A binder for this site on HslJ, a heat shock protein of the Enterobacteriaceae, has to suit two kinds of chemistry at once. A loop presents greasy methionines beside a positively charged arginine, while the neighbouring helical surface carries acids and small polar side chains.

The target sequence is: MSSGKVSVKREQLEHHRFVLESVNGKTVTGPELSFGEDMMVSGKMCNQFTGEGKLSDGELKVKNLAMTRMMCADPQLNALDGTLSELFSKGAQVDLTANQLTLATAETTLMYKLADLAH

The starting binder is a nanobody of 125 residues: QVQLQESGGGLVQAGGSLRLSCAASGRTSSISVVGWFRKAPGKEREFVAAIDLDGDDIYYADSVKGRFAFSRDNAKNTVYLQMNSLKPEDTAVYYCVANVDYKTPDGTVIFKDYWGQGTQVTVSS

The two are predicted to dock like this:
Amino acid sequence: MSSGKVSVKREQLEHHRFVLESVNGKTVTGPELSFGEDMMVSGKMCNQFTGEGKLSDGELKVKNLAMTRMMCADPQLNALDGTLSELFSKGAQVDLTANQLTLATAETTLMYKLADLAH
Amino acid sequence: QVQLQESGGGLVQAGGSLRLSCAASGRTSSISVVGWFRKAPGKEREFVAAIDLDGDDIYYADSVKGRFAFSRDNAKNTVYLQMNSLKPEDTAVYYCVANVDYKTPDGTVIFKDYWGQGTQVTVSS
């Protein structure tokens, strides 16, 4: 019988910056995700985004997501705006190790590496 | 929810011109950016041009600046790509792409991309 895992707490995410390493196992370079005061979310895929994070029982949803509106030259990054917005809307399961953040839904797994502290 | 229909592709001699059209239908009020990508054999898809429909900002890939001109007709929900001084390197399937955003009831904005079927442009030397 596995012991119940302790859900990730907001204090473990706040004020940290993460750099995306892969989407469903495929390497990606450039996207970032940061958590600030009160679980404010910011970062980029193709477009820069901000939103209000809500962490509950190991699930992250983001409300009031706002993004810049550009069509990026890299079509992989352009598609990731949609992927991220859907993940944030559905709610993603959050797993955090010492230096790796995973956000997952049934369709999508985003793996981030801890970069440095975010303010 | 958005359908895109390209037209205007074809065969043209180098130095010639073509005008591509992309007509949008469906929930067109949700479209925030419309643009063109192209895919040549043996190459990755590459960006060509786009317009931000809210701000009328038009931007181009360096390889087509000065030769291609983007325009739109809001009454017809149609955008155009005038392609002048065509080169064999411009040979590709050209895709119209629309970025759509909409807000869920909880206030989250969802982005989705819609692609047309593509139109072949062939530039002979």

Residues are numbered sequentially along each chain, not by an antibody scheme. All structures and binding outcomes here are computed predictions, and none is an experimental measurement.

In the starting model, the binder's V33, F37, F47, A50, Y59 and V97 gather around target M71, and its D54 and D101 form salt bridges with target R69. Its long CDR3 loop reaches both the target's V62 to M67 stretch and the helix from N78 to S89. Each design makes one mutation in the baseline, meaning the best binder so far.

The first design makes the CDR3 mutation T108V. The threonine hydrogen-bonds to the backbone of target V62 and rests against L65 and S89. With this mutation, the binder is predicted to bind less strongly, and the baseline stays. The variant cannot be placed reliably on the target, so its contacts are unknown. Valine has nearly the shape of threonine, which points to the missing hydroxyl as the cause.

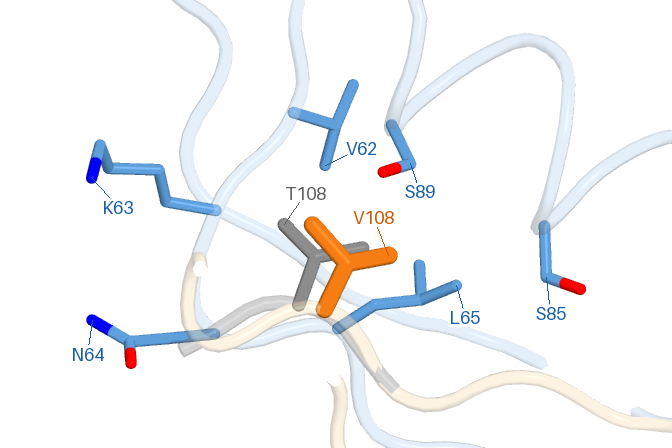
T108V near target V62, L65 and S89, with the old side chain in gray, the new one in orange and target residues in blue. Here and below, any dashes link polar atoms that lie close in one sampled model; the discussion ignores those that don't recur across predictions.

F111Y alters a CDR3 phenylalanine that lies against target M67 and D81, with its backbone hydrogen-bonded to S85. The variant is a keeper, expected to bind better, and becomes the baseline. The tyrosine retains the contact with M67 and the bond to S85, and adds a hydrogen bond to the M67 backbone. Its hydroxyl probably gives the ring a polar anchor on the target loop.

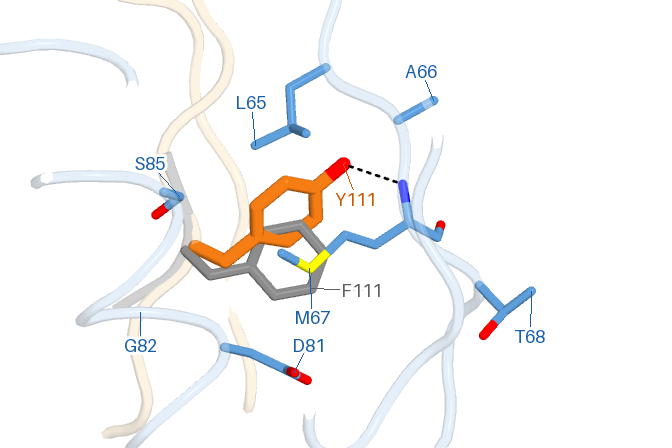
F111Y with target M67, D81 and S85.

N99K replaces a CDR3 asparagine that, in this baseline, hydrogen-bonds to the backbone of target M70. Swap in lysine and the nanobody ends up a stronger predicted binder, so K99 is carried forward. It lies along target M71, hydrogen-bonds to the side chain and backbone of N78, and forms a salt bridge with D81. Lysine seems to suit this boundary, offering hydrocarbon to the methionine and charge to the helix.

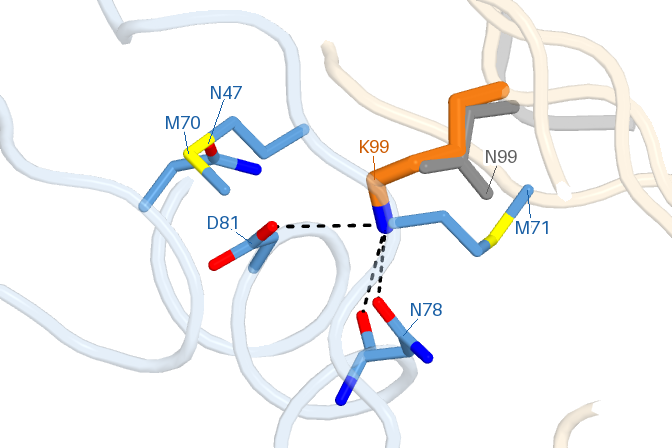
N99K among target M70, M71, N78 and D81.

D113T changes a CDR3 aspartate that only grazes target N78 and A79. The mutation weakens modelled binding and is set aside. Threonine just brushes N78. Binder R45 and W115 gain contact with target P75, while binder K99 trades its bond to the N78 backbone for one to that of M70. The aspartate may act indirectly, by helping to position K99.

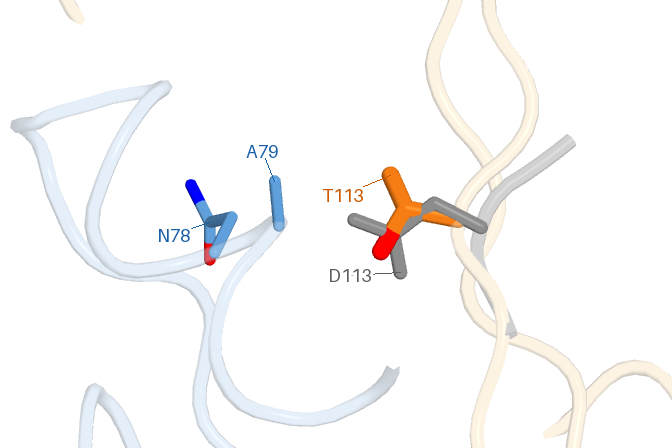
D113T beside target N78 and A79.

V109L enlarges a CDR3 valine in marginal contact with target L65 and S85. Of the baseline and this variant, the better predicted binder is the baseline. Leucine does settle against target L65, A66 and M67, but binder Y111 shifts its contacts, giving up its packing against L65 and S85. The new contact appears to come at a neighbour's expense.

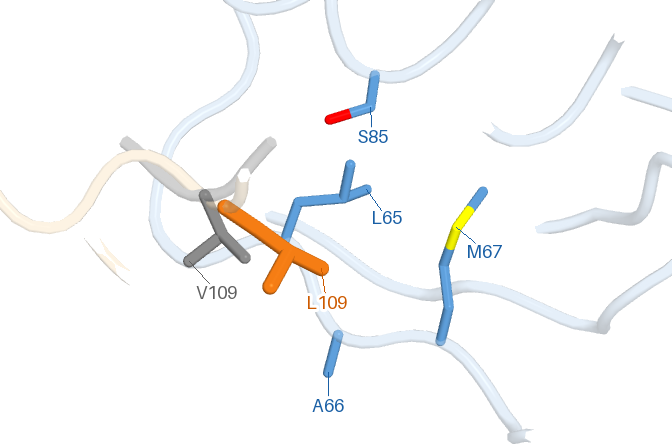
V109L with target L65, A66, M67 and S85.

In CDR2, D52Y puts an aromatic ring in place of an aspartate that hardly reaches target R69. The variant's computed binding falls far below the baseline's. Tyrosine meets target R69 and M70 and hydrogen-bonds to the M71 backbone, while binder V33 loses touch with M70. These contacts do not explain so large a loss, though removing a negative charge near R69 may contribute.

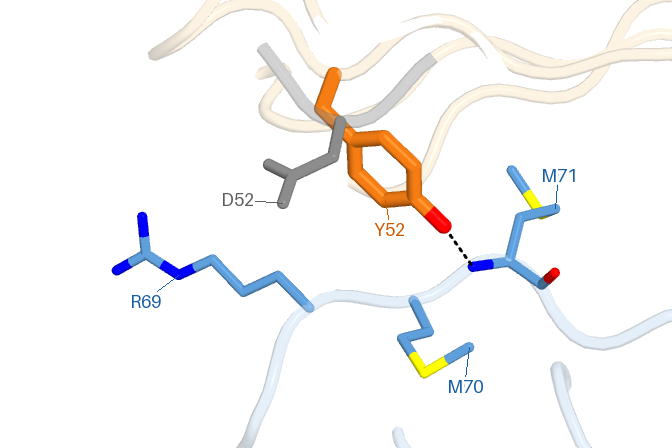
D52Y next to target R69, M70 and M71.

K112R concerns a CDR3 lysine that pairs with target E86 in the starting model but has no steady partner in the baseline. With arginine here, the binder is expected to bind more strongly, and R112 joins Y111 and K99 in the baseline. Arginine forms a salt bridge with E86, plausibly helped by its longer reach and broad charged end. Elsewhere, the backbone of binder D106 gains a hydrogen bond to target K63, and binder D101 loses its salt bridge with target R69.

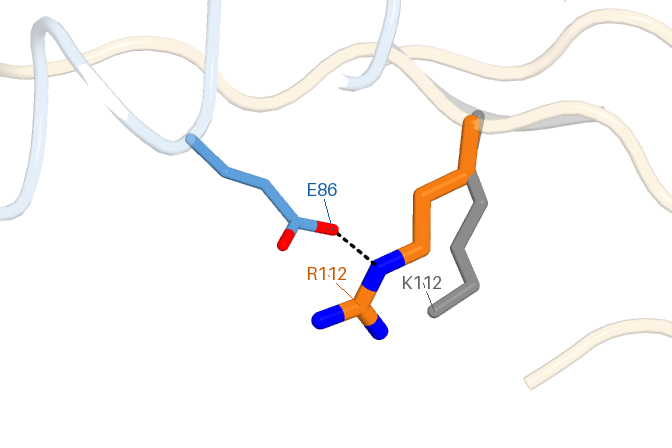
K112R and target E86.

V33E introduces an acid into CDR1, where valine sits against target R69 and M71. This variant is one to drop, with far worse predicted binding. Glutamate touches target M70 and M71 and hydrogen-bonds to the M70 backbone, but forms no salt bridge with R69. The likely cost is stripping water from a charge placed among methionines. Binder D106 and T108 also lose their hold on target K63.

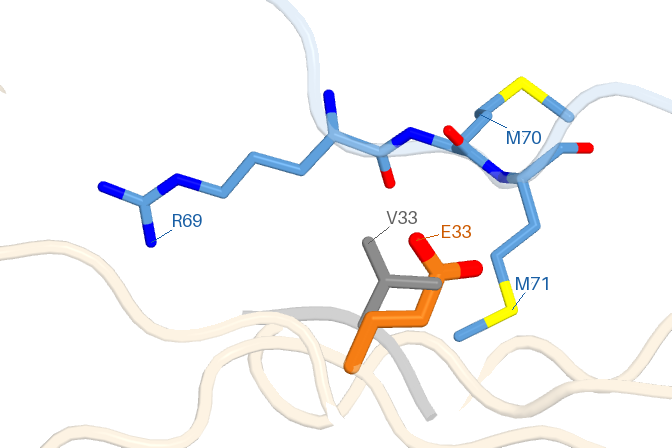
V33E with target R69, M70 and M71.

V33T is a gentler change to the same valine, keeping the branched shape that meets target R69 and M71. Swap in threonine and the result is a weaker binder in the prediction, so valine stays. Threonine still touches M71 and hydrogen-bonds to the R69 backbone, but binder F37 loses contact with M71. Nonpolar packing seems to be worth more here than an added hydrogen bond.

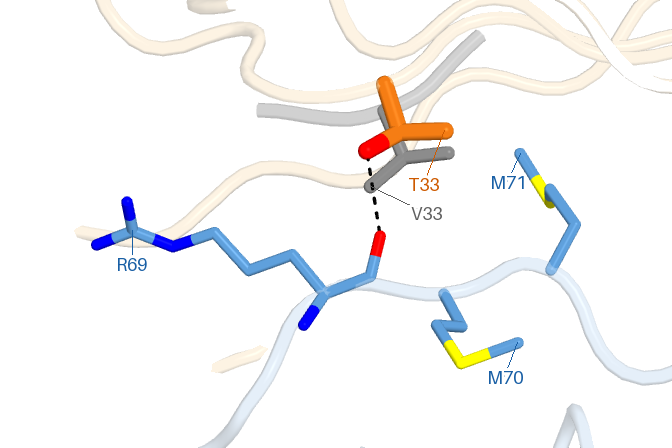
V33T beside target R69, M70 and M71.

Y111V removes the tyrosine ring, which now lies against target L65, M67 and S85 and carries hydrogen bonds to the L65 and M67 backbones. The mutation leaves predicted binding about as it is, and the baseline retains tyrosine. Valine touches target D81 and preserves the backbone hydrogen bond to S85. That bond is common to every residue tried here, but the contacts do not explain why valine matches tyrosine when phenylalanine, in an earlier baseline, does not.

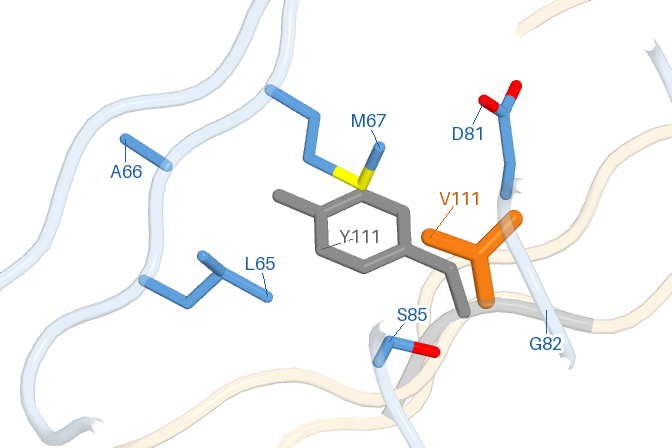
Y111V among target L65, M67, D81 and S85.

K99R keeps the charge of the lysine that runs past target M70 and M71 to bond with N78 and D81. Between variant and baseline, the prediction favors the baseline by a wide margin. No reliable arrangement of the complex emerges. Positive charge alone is apparently insufficient, and arginine's wide, flat end may not fit where lysine's compact amine does.

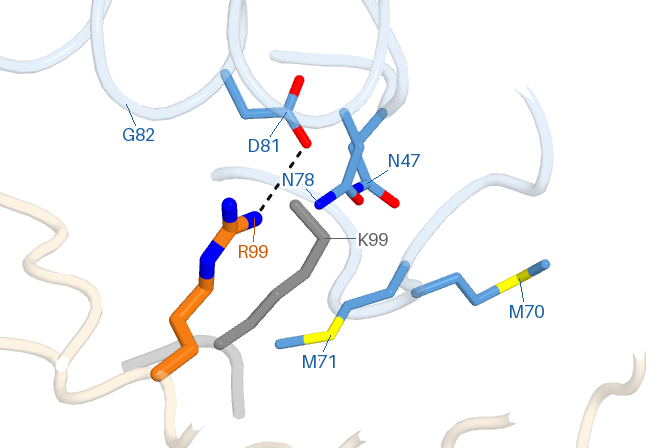
K99R with target M70, M71, N78 and D81.

V109F places a ring at the CDR3 valine that now rests on target N64 and L65. In modelled binding, the variant greatly underperforms the baseline. Phenylalanine keeps those contacts and adds a backbone hydrogen bond to target S85, but binder D106 and T108 let go of target K63, and binder I110 leaves target E86. As with leucine, extra bulk seems to unsettle the surrounding loop.

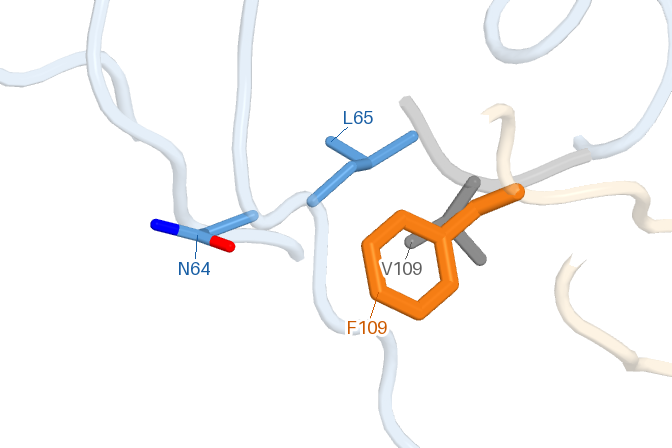
V109F near target N64 and L65.

K99F exchanges the lysine for an uncharged aromatic residue, at a position that touches target M70 and M71 as well as N78 and D81. So mutated, the binder is predicted to bind far less strongly, and lysine remains. The modelled complex is too uncertain to assign contacts. A ring might suit the methionines, but it cannot supply lysine's hydrogen bonds or salt bridge, and it may also be too wide.

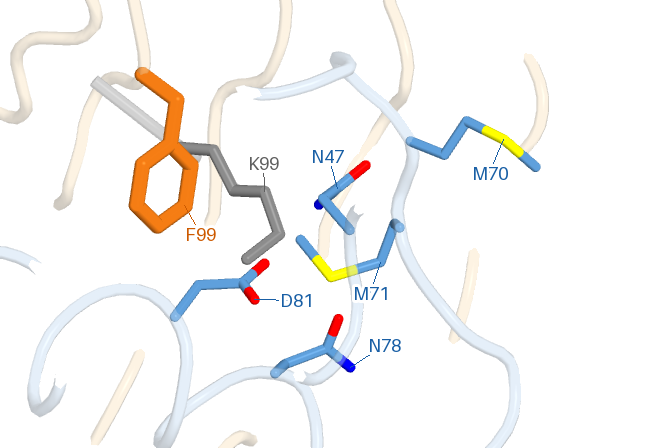
K99F among target M70, M71, N78 and D81.

T108V returns in the current baseline, where the threonine touches target K63 and S89 and hydrogen-bonds to S89. The variant is dropped, since its computed binding is worse. Valine makes only glancing contact with S89, and nearby binder D106 and G107 lose their backbone hydrogen bonds to target K63 and N64. A polar group at position 108 probably helps hold this part of CDR3 in place.

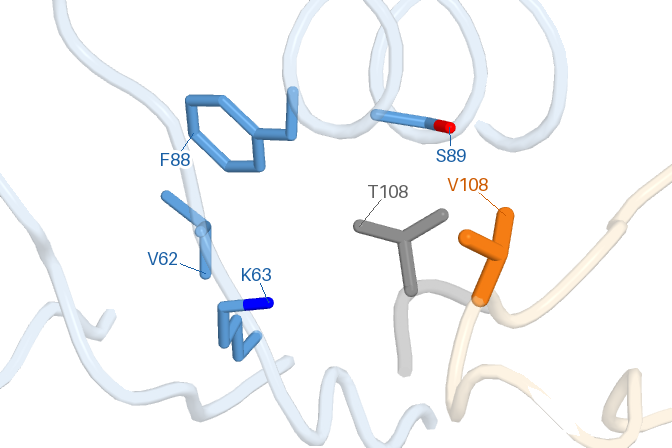
T108V with target V62, K63, F88 and S89.

V33S puts a small polar residue in place of the CDR1 valine that contacts target R69 and M71. With serine swapped in, the nanobody ends up a weaker predicted binder, and the baseline stands. Serine hydrogen-bonds to the R69 backbone but gives up the packing. Together with glutamate and threonine, it suggests that this position needs a nonpolar surface.

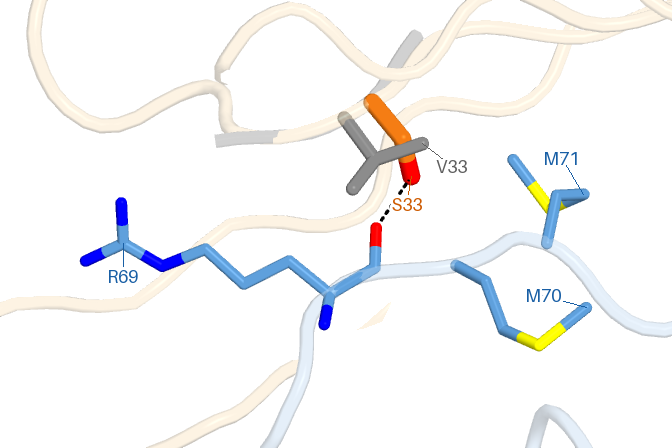
V33S next to target R69, M70 and M71.

T108N substitutes an amide for the threonine that lies against target K63 and bonds to S89. The mutation strengthens predicted binding and enters the baseline. Asparagine keeps the S89 bond, touches target K63 and L65, and hydrogen-bonds to the backbones of V62, N64 and L65. The main chains also pair differently: binder D106 takes over from G107 opposite target N64, and binder V109 pairs with target L65. An amide both donates and accepts hydrogen bonds and reaches farther than threonine's hydroxyl, which likely suits this exposed backbone.

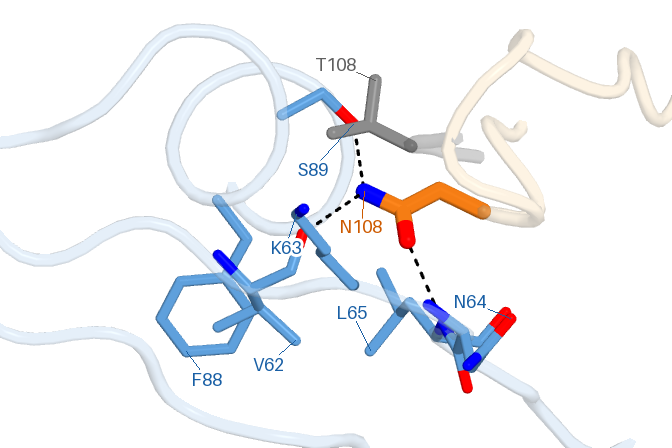
T108N with target V62, K63, N64, L65 and S89.

V109F is now made beside N108, where the valine's contact is its backbone pairing with target L65. Of the two sequences, the baseline is by far the better predicted binder. Phenylalanine preserves the pairing, but binder D106 loses target K63 and N64, and binder N108 loses its bond to target S89. Again the cost of bulk appears to fall on the neighbours.

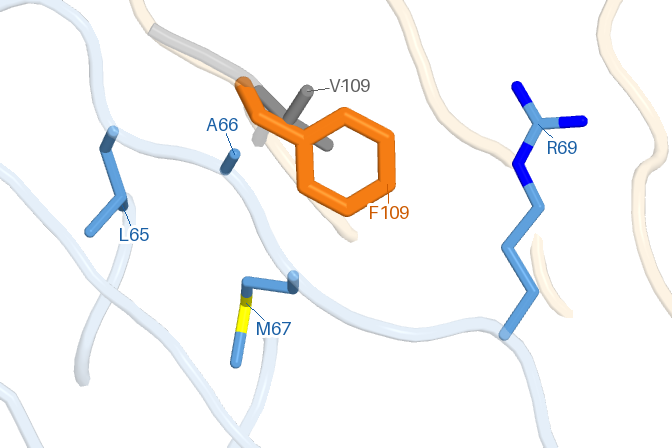
V109F near target L65, A66, M67 and R69.

D113T is also made in this baseline, with the aspartate still at the fringe of target N78 and A79. The variant's expected binding falls far short of the baseline's. Threonine scarcely meets N78, yet binder D106 loses target K63 and N64, and binder N108 loses its bond to the L65 backbone. Local contacts do not account for the loss, so the aspartate may support the shape of CDR3.

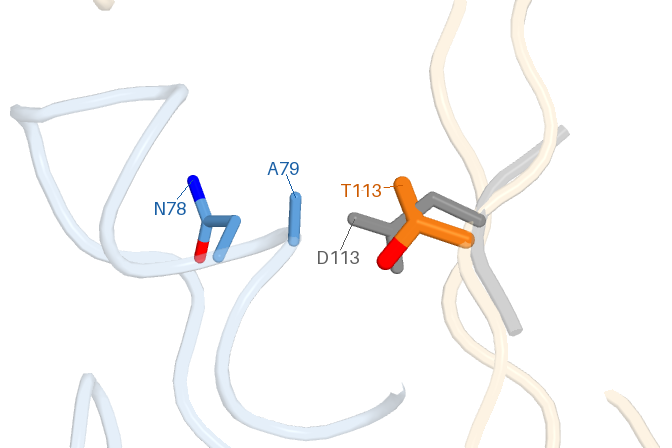
D113T with target N78 and A79.

The best design overall carries N99K, T108N, F111Y and K112R, all in CDR3. It is predicted to bind far better than the starting nanobody, and its interface is modelled with confidence.

Its sequence is: QVQLQESGGGLVQAGGSLRLSCAASGRTSSISVVGWFRKAPGKEREFVAAIDLDGDDIYYADSVKGRFAFSRDNAKNTVYLQMNSLKPEDTAVYYCVAKVDYKTPDGNVIYRDYWGQGTQVTVSS

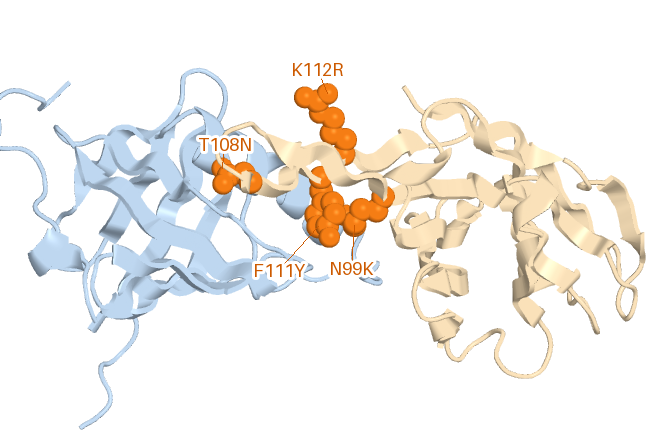
The final complex, with the target in pale blue, the binder in pale orange and the side chains that differ from the start as orange spheres.

The predictions favor a binder that surrounds target M71 with nonpolar side chains, here V33, F37 and V97, while its Y59 bonds to the M71 backbone. Around that patch they favor matched charges: binder D54 with target R69, lysine specifically at 99 with target D81, and arginine at 112 with target E86. Along the target backbone from V62 to L65, the preferred partner is asparagine at 108, flanked by main-chain pairing from binder D106 and V109. Position 111 bonds to target S85 through its backbone and accepts tyrosine or, in the one baseline tested, valine.

The same predictions argue against polar residues at binder position 33, arginine or phenylalanine at 99, valine at 108, and added bulk at 109. They also favor keeping binder D52 and D113, although these make little direct contact. At this site, a new contact is best judged together with what it costs the residues around it.